# A nanobody against a Macrococcus PepSY domain protein

The starting design was a 124-residue nanobody set against the strands of a PepSY domain-containing protein from Macrococcus, with one loop reaching a neighboring helix. Every complex described here was modeled, and every binding outcome is a prediction drawn from those models.

Target: MNKKWWIGSSIVVAALVAGYLFSRRYRLMNPELLLEDMKKKFNGVESSFIVYTPERYKKFGVETQVYRGGVTTNFDNYKEEFEFIVDAYTGQLIDCVEMTHEN

Starting nanobody: QVQLQESGGGLVQAGGSLRLSCAASGRTPSLLTMGWFRQAPGKEREFVAAVSRIDGITYYADSVKGRFTISRDNAKNTVFLQMNSLKPEDTAVYYCAGGKRISGPRDPDYYAYWGKGTQVTVSS

Structure prediction before any mutation:
Amino acid sequence: MNKKWWIGSSIVVAALVAGYLFSRRYRLMNPELLLEDMKKKFNGVESSFIVYTPERYKKFGVETQVYRGGVTTNFDNYKEEFEFIVDAYTGQLIDCVEMTHEN
Amino acid sequence: QVQLQESGGGLVQAGGSLRLSCAASGRTPSLLTMGWFRQAPGKEREFVAAVSRIDGITYYADSVKGRFTISRDNAKNTVFLQMNSLKPEDTAVYYCAGGKRISGPRDPDYYAYWGKGTQVTVSS
């Protein structure tokens, strides 16, 4: 009884650990941490957001999942709006677009 | 509106150097990417170099890697192109360009603002 249980329990634990480690390799990064990293790249951040639901992204030969977000800055009464996308697996900035309209 | 003005073009002998400057005027810092393109007579406009404001990443055409250096003044919307070891094949009108996004820095369709160009002539 003890020998068979001990061996069986060790195999189950090893399988659970292996499954846990495998699933960690495919985890998406925390969107709140990625937003904080993005905010550091701007001066005078007035507001920001990030969409917690990742989306599929296929552009420029890149196929991945991304988070979308935005930053609004106000520096010396000059407001700008930016929209960005970051790779949800790596946190790499994929695109950033300035949304301030023109005449 | 943003207006771009190039300077620093001219005539130089092969092996020489030139430094191009491009200043953006108007209410900016909205230019997320600034870059240089060139056009020789009878040829299509081609990408030379670009730099992103947000991540500081630089891009170069293969034909200029190791000879040209792009840089940006972080306090101003000014971009510079240091051109060393110039060849007659570098002869062209050089255009400064500015964009409102960081993706597609090699594609002229991704740039919203263009200068009038400055002539660079490299004699053999």

Numbering runs sequentially along each chain, with no antibody scheme. The binder's CDR3 lay along a target strand, with K100 pairing backbone to backbone with target E98, and I102 with C96. K100 also formed a salt bridge with E98, while R101 and S103 engaged target D95.

In CDR1, L32 rested on target F82, C96 and V97, R27 lay against Y78, and the S30 backbone hydrogen-bonded to E80. In CDR2, I54 met target K41, F42 and L93.

## D55→I/Y110→H/Y113→A

The first candidate, D55→I/Y110→H/Y113→A, was predicted to weaken binding. Isoleucine at CDR2 position 55 only grazed target L93, as aspartate had. In CDR3, H110 lost the tyrosine's faint touch on target F60, and position 113 had no lasting contact in either form. These small changes did not explain the loss.

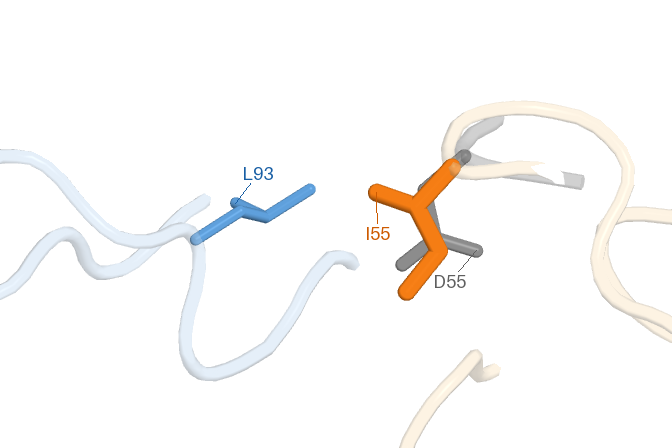
D55→I beside target L93, with the old side chain gray, the new one orange and target residues blue. Dashes in these pictures mark polar contacts in a single prediction; the text counts only contacts that most of the models share.

## R27→Y/L32→I/D55→F

R27→Y/L32→I/D55→F gave a predicted loss, and the nanobody could not be placed reliably on the target. Isoleucine branches closer to the backbone than leucine and may have fitted poorly against target F82, C96 and V97, but either new aromatic residue could also have contributed.

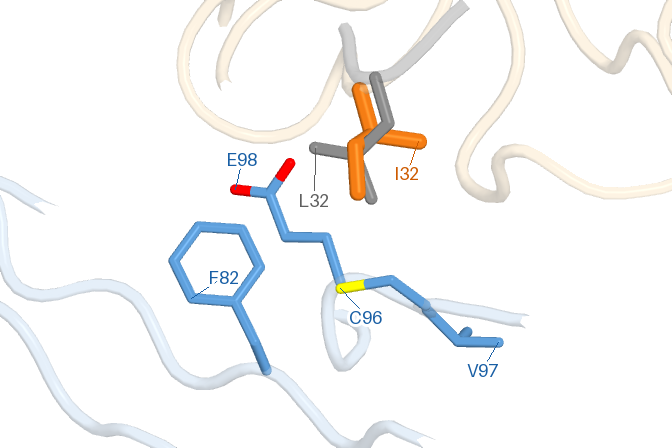
L32→I with target F82, C96, V97 and E98.

## Y110→S

Predicted binding was essentially unchanged by Y110→S. Serine gave up the marginal contact with target F60, and the backbone of binder T28 gained a hydrogen bond to target Y78. The ring appeared dispensable, but the starting design remained the current lead.

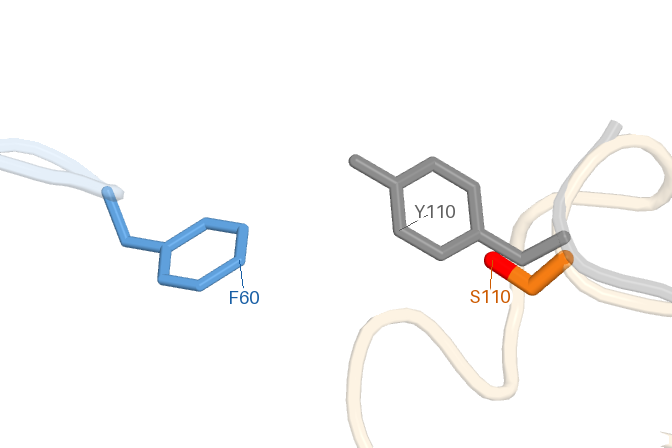
Y110→S near target F60.

## R27→S/R101→K/I102→R

A large predicted loss followed R27→S/R101→K/I102→R, with no dependable binding geometry. Lysine kept the charge that had paired with target D95, whereas serine removed most of the side chain that met Y78. Arginine at 102 put a long, charged group where isoleucine had lain against target L93 and C96, a plausible but unisolated cause.

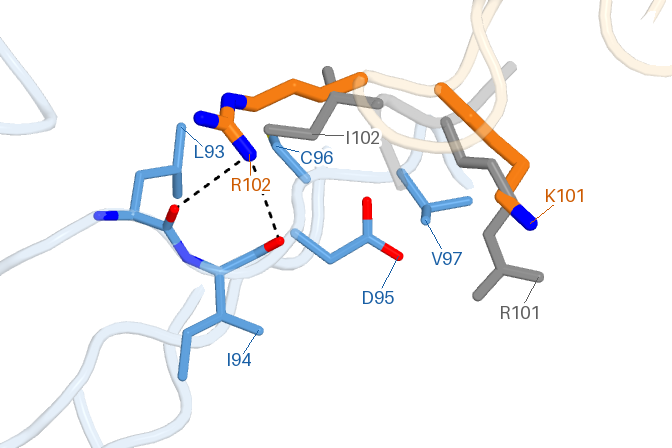
I102→R and R101→K along target L93 through V97.

## P29→R

P29→R was predicted to strengthen binding and became the current lead. The CDR1 proline had only skimmed target Y78 and E80. Arginine reached F75 and N43 and hydrogen-bonded to the N43 backbone, while binder R27 gained a salt bridge with target E80 and a bond to the K79 backbone. Both longer reach and release from proline's backbone constraint may have helped.

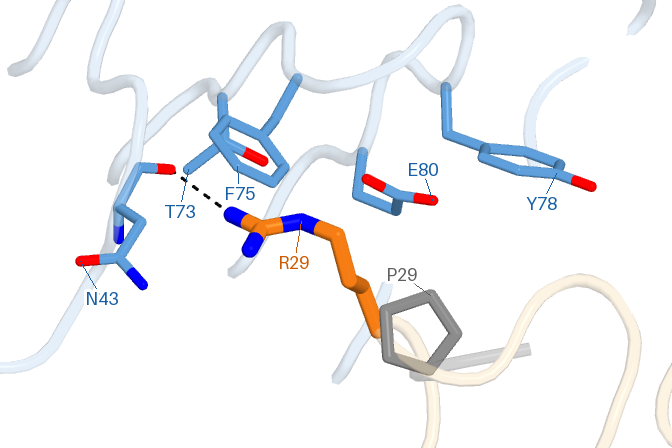
P29→R among target N43, T73, F75, Y78 and E80.

## R29→N/I102→T

R29→N/I102→T brought a predicted gain, and both mutations were carried forward. Asparagine kept only light contacts around target N43 and F75, and binder R27 lost its bond to K79. Threonine preserved the backbone pairing with target C96 and added hydrogen bonds to D95 and the C96 backbone. A hydroxyl suits an exposed strand edge, so T102 was the likelier contributor, though it was not tested alone.

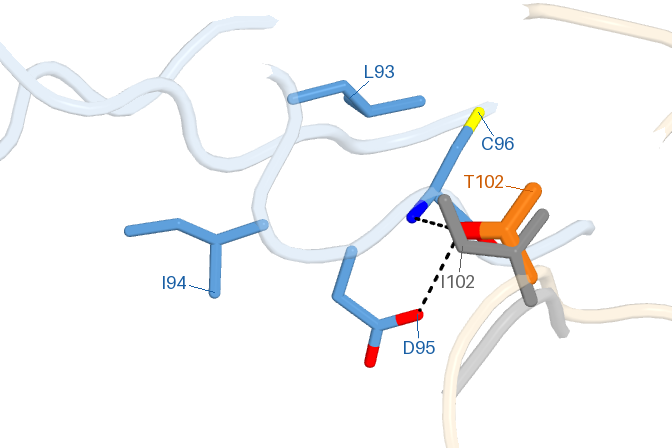
I102→T beside target L93, I94, D95 and C96.

## R27→Y/T102→Y/S103→K

Against the current lead, R27→Y/T102→Y/S103→K was predicted to weaken binding. Y27 exchanged salt bridges with target E80 and E98 for contacts with N43 and F75. Y102 spread across target L93 through C96 and kept the backbone pairing, but lost threonine's side-chain hydrogen bonds. K103 formed a salt bridge with D95. The new contacts apparently did not make up for the polar ones displaced.

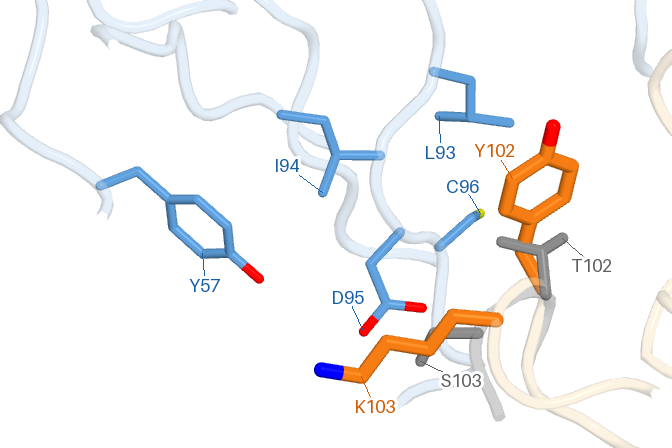
T102→Y and S103→K with target Y57 and L93 through C96.

## N29→Y/L32→E/S103→T

N29→Y/L32→E/S103→T produced a large predicted loss and left the binder's position uncertain. Glutamate introduced a charge where leucine had covered nonpolar target F82, C96 and V97, close to acidic E98. That was the most evident mismatch, although the bulkier residues at 29 and 103 may have shared the cost.

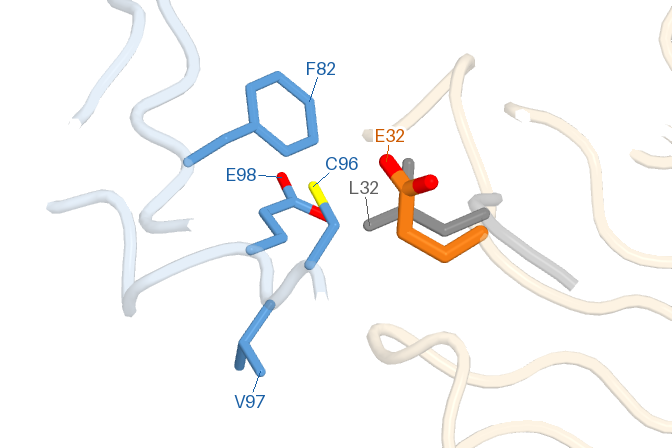
L32→E facing target F82, C96, V97 and E98.

## N29→Y/S30→F/R101→E

N29→Y/S30→F/R101→E was predicted to weaken binding greatly, and the modeling settled on no trustworthy complex. Two large rings entered CDR1, one replacing the small serine that by then lay against target E98. Glutamate at 101 turned an attraction to target D95 into a likely repulsion. Crowding and charge could not be told apart.

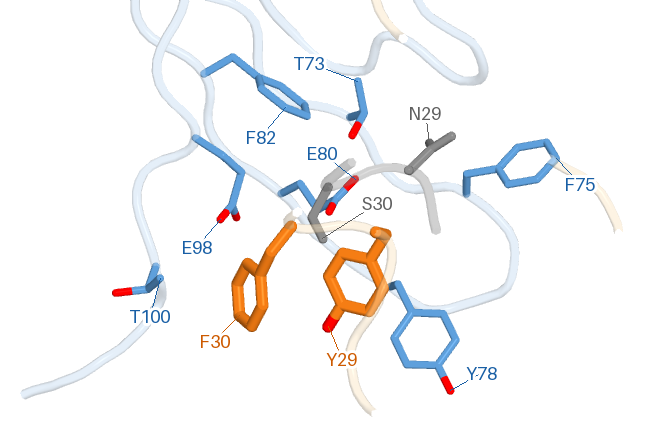
N29→Y and S30→F near target F75, Y78, E80, F82 and E98.

## S30→G/I54→M/R101→F

For S30→G/I54→M/R101→F, the result was a large predicted loss without a credible pose. Glycine removed the side chain beside target E98, and phenylalanine could not form the salt bridge with D95. Flexible methionine replaced an isoleucine seated among target M38, K41, F42 and L93. No single mutation could be blamed.

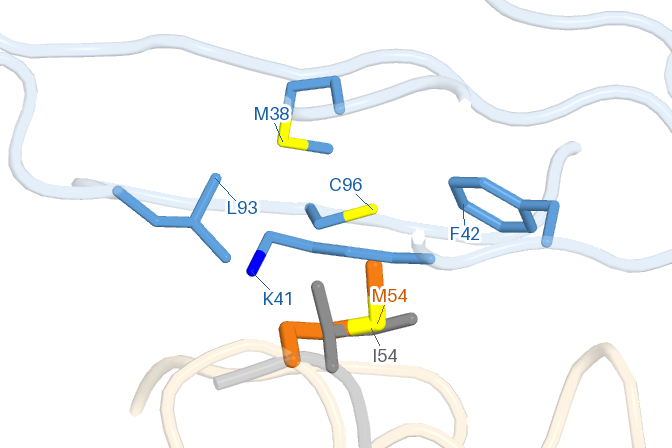
I54→M among target M38, K41, F42, L93 and C96.

## L32→I/R53→F/T102→P

L32→I/R53→F/T102→P was predicted to weaken binding sharply, and its placement was unresolved. Proline lacks both a backbone NH and a hydroxyl, so it probably disrupted the bonds that position 102 made with target C96 and D95. The candidate also reshaped the nonpolar contact at 32 and put a ring in place of CDR2 R53, which had brushed target K41.

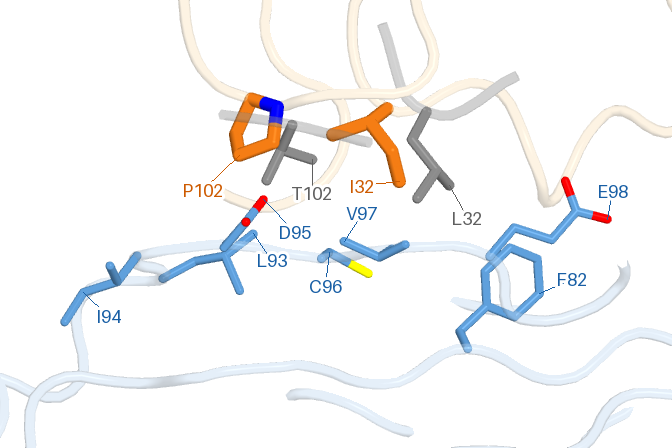
T102→P and L32→I with target F82 and L93 through E98.

## D55→V

On its own, D55→V gave a predicted loss. Valine sat more firmly against target L93 than aspartate had, but binder I54 shifted from F42 toward C96, and S30 lost contact with E98. The added nonpolar contact may have come at the expense of how the neighboring residues were seated.

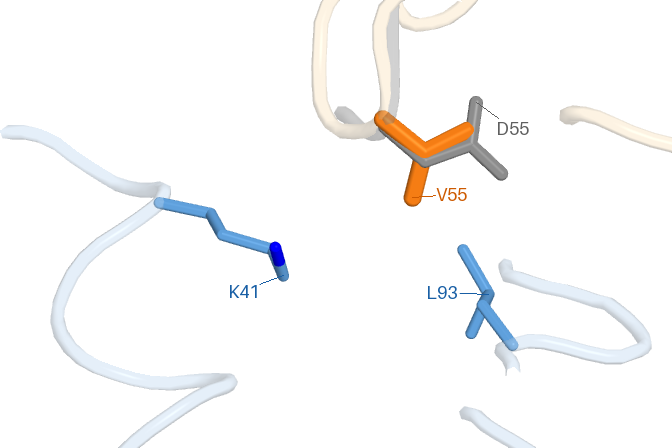
D55→V near target K41 and L93.

## R27→G/T33→V/I54→L

R27→G/T33→V/I54→L was predicted to strengthen binding and became the current lead. Leucine kept target K41, F42 and L93, traded M38 for C96, and added a backbone hydrogen bond to K41. Glycine gave up the salt bridges with target E80 and E98, and position 33 still made no stable contact.

Elsewhere, binder N29 settled against target F82 and S30 hydrogen-bonded to E98, while K100 lost its salt bridge. A better fit of CDR1 and CDR2 seemed to outweigh the lost charge pairs, though the credit could not be divided.

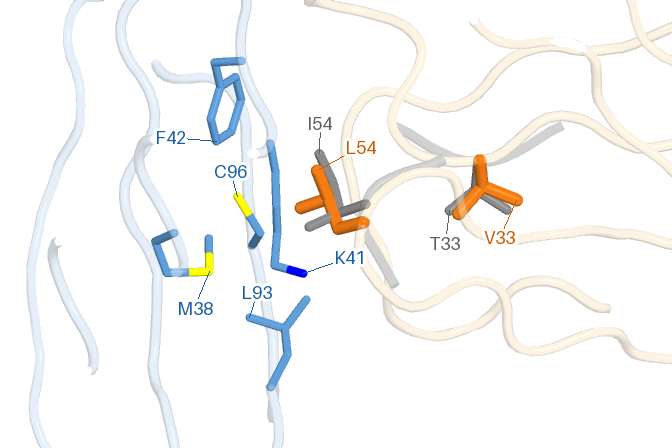
I54→L and T33→V with target M38, K41, F42, L93 and C96.

## S30→T/R101→Y

S30→T/R101→Y led to a large predicted loss. Threonine still touched target E98 but hydrogen-bonded to E80 instead. Tyrosine kept the contact with V97 and lost the salt bridge with D95, and the backbone of binder S103 also let go of D95. Both loops had thus lost polar ties to the same strand, and either could have mattered.

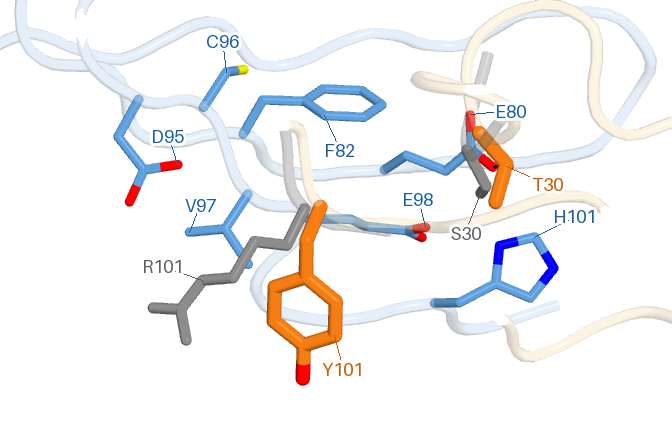
S30→T and R101→Y with target E80, F82 and D95 through E98.

## N29→D/T102→V

N29→D/T102→V was predicted to weaken binding substantially. In the current lead, N29 lay against target F42 and F82 and bonded to the N43 backbone. Aspartate, which lacks the amide donor and brought a negative charge near target E80, kept only glancing contacts. Valine preserved the backbone pairing with C96 but lost threonine's hydroxyl bonds. With shapes nearly unchanged, the loss pointed to polar chemistry at one or both sites.

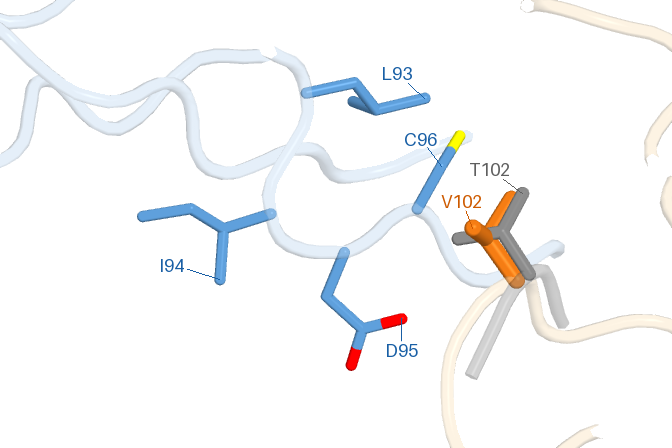
T102→V beside target L93, I94, D95 and C96.

## L32→I/R53→P/D55→E

With L32→I/R53→P/D55→E came a large predicted loss and no well-defined complex. Proline removed an arginine that by then hydrogen-bonded to the target K41 backbone, and may have distorted CDR2, while glutamate lengthened the side chain near L93. All three candidates containing L32→I had lacked a reliable pose, which implicated it without isolating it.

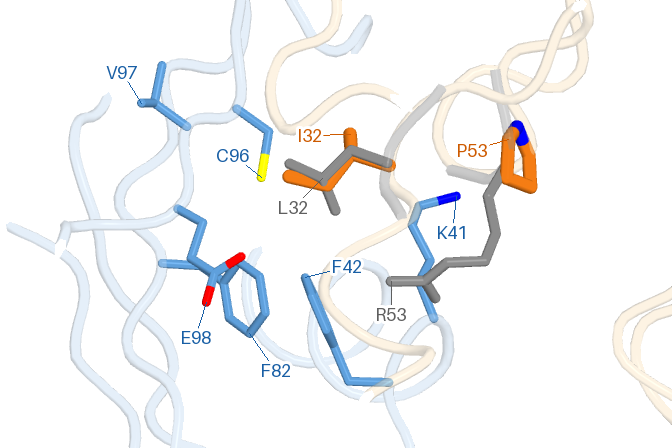
L32→I and R53→P with target K41, F42, F82 and C96 through E98.

## L32→F/K100→R/T102→P

L32→F/K100→R/T102→P was predicted to weaken binding markedly. F32 kept target F42, F82 and C96 but lost V97. R100 formed a salt bridge with E98 without lysine's backbone pairing, P102 lost the hydrogen bonds to C96 and D95, and binder S103 lost its bonds to D95. CDR3 appeared to have come unzipped from the target strand.

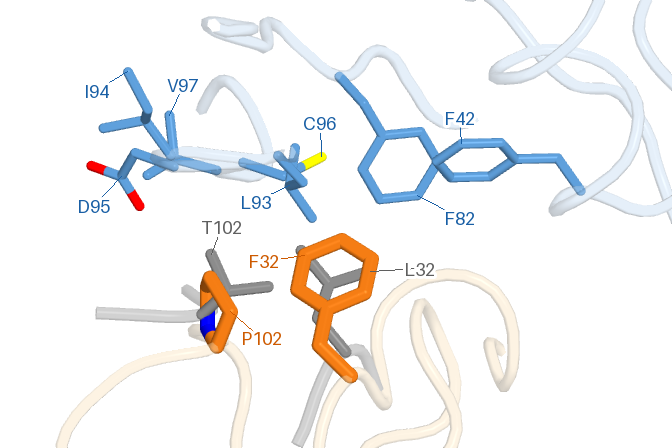
L32→F and T102→P with target F42, F82 and L93 through V97.

## S52→N/R101→Y/S103→H

S52→N/R101→Y/S103→H yielded a predicted gain, and all three mutations were kept. N52 in CDR2 came lightly against target L93. Y101 retained V97 without the D95 salt bridge, while H103 lost serine's backbone bond but both hydrogen-bonded to D95 and lay against it. Binder T102 also drew closer to target C96.

The salt bridge at 101 was therefore dispensable in this setting. That suggested the earlier loss with S30→T/R101→Y came from T30, or that Y101 needed its new partners.

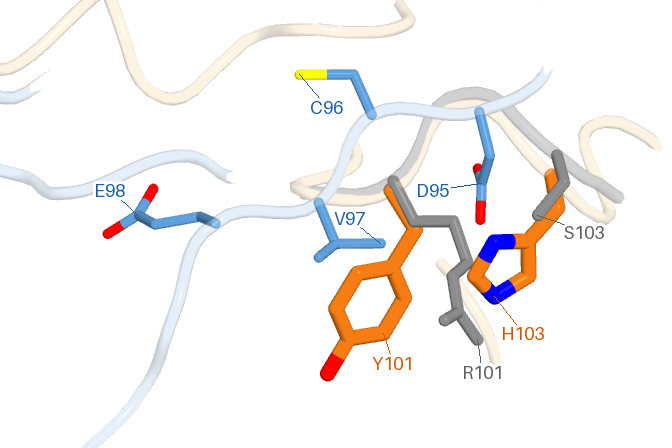
R101→Y and S103→H along target D95 through E98.

## L32→F

Alone, L32→F caused a large predicted loss. The ring touched the same target residues as leucine, F42, F82, C96 and V97, but binder K100 exchanged its backbone pairing with E98 for a salt bridge, and S30 lost its hydrogen bond there. The larger side chain probably wedged the neighboring loops away from the strand.

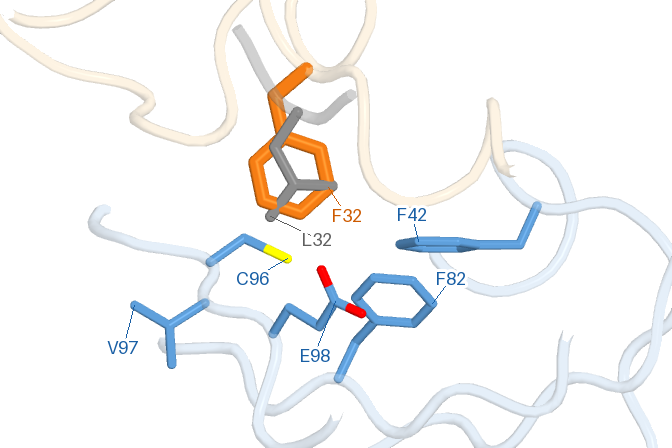
L32→F among target F42, F82, C96, V97 and E98.

## The resulting design

The best design overall was the one produced by S52→N/R101→Y/S103→H. It showed a large predicted gain over the start, with a confidently modeled interface, and carried R27→G/P29→N/T33→V/S52→N/I54→L/R101→Y/I102→T/S103→H.

Final nanobody: QVQLQESGGGLVQAGGSLRLSCAASGGTNSLLVMGWFRQAPGKEREFVAAVNRLDGITYYADSVKGRFTISRDNAKNTVFLQMNSLKPEDTAVYYCAGGKYTHGPRDPDYYAYWGKGTQVTVSS

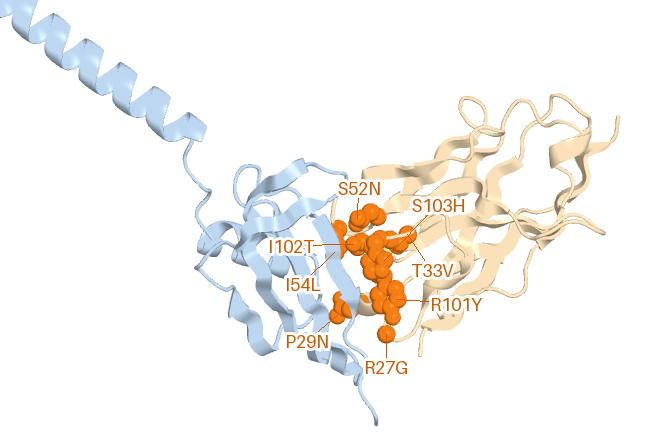
The final complex, with the target pale blue, the binder pale orange and side chains that differ from the start as orange spheres.

## What the target wants from a binder

The predictions favored a CDR3 paired along the target strand from D95 to E98, through the backbones of binder positions 100 and 102. They preferred a small hydroxyl-bearing residue at 102, as in threonine, and a hydrogen-bonding partner for D95 at 103, as in histidine. Position 101 covered target V97 with either arginine or, in the final combination, tyrosine.

On the nonpolar patch formed by target F42, F82, C96 and V97, they favored leucine at binder position 32. Every candidate that replaced it was predicted to bind more weakly, although only phenylalanine was tested alone. Leucine also suited position 54, between target K41, F42 and L93. Around this core, the favored design used N29 and R53 to bond to the target backbone at N43 and K41, and a small S30 to bond to E98.

The predictions argued against extra bulk or charge at 32, proline at 102 and a nonpolar replacement for D55. Changes at 30 and acidic residues at 29 or 101 also fared poorly, though only in combinations. Salt bridges with the target's acidic residues appeared to count for less than close fit and intact backbone pairing.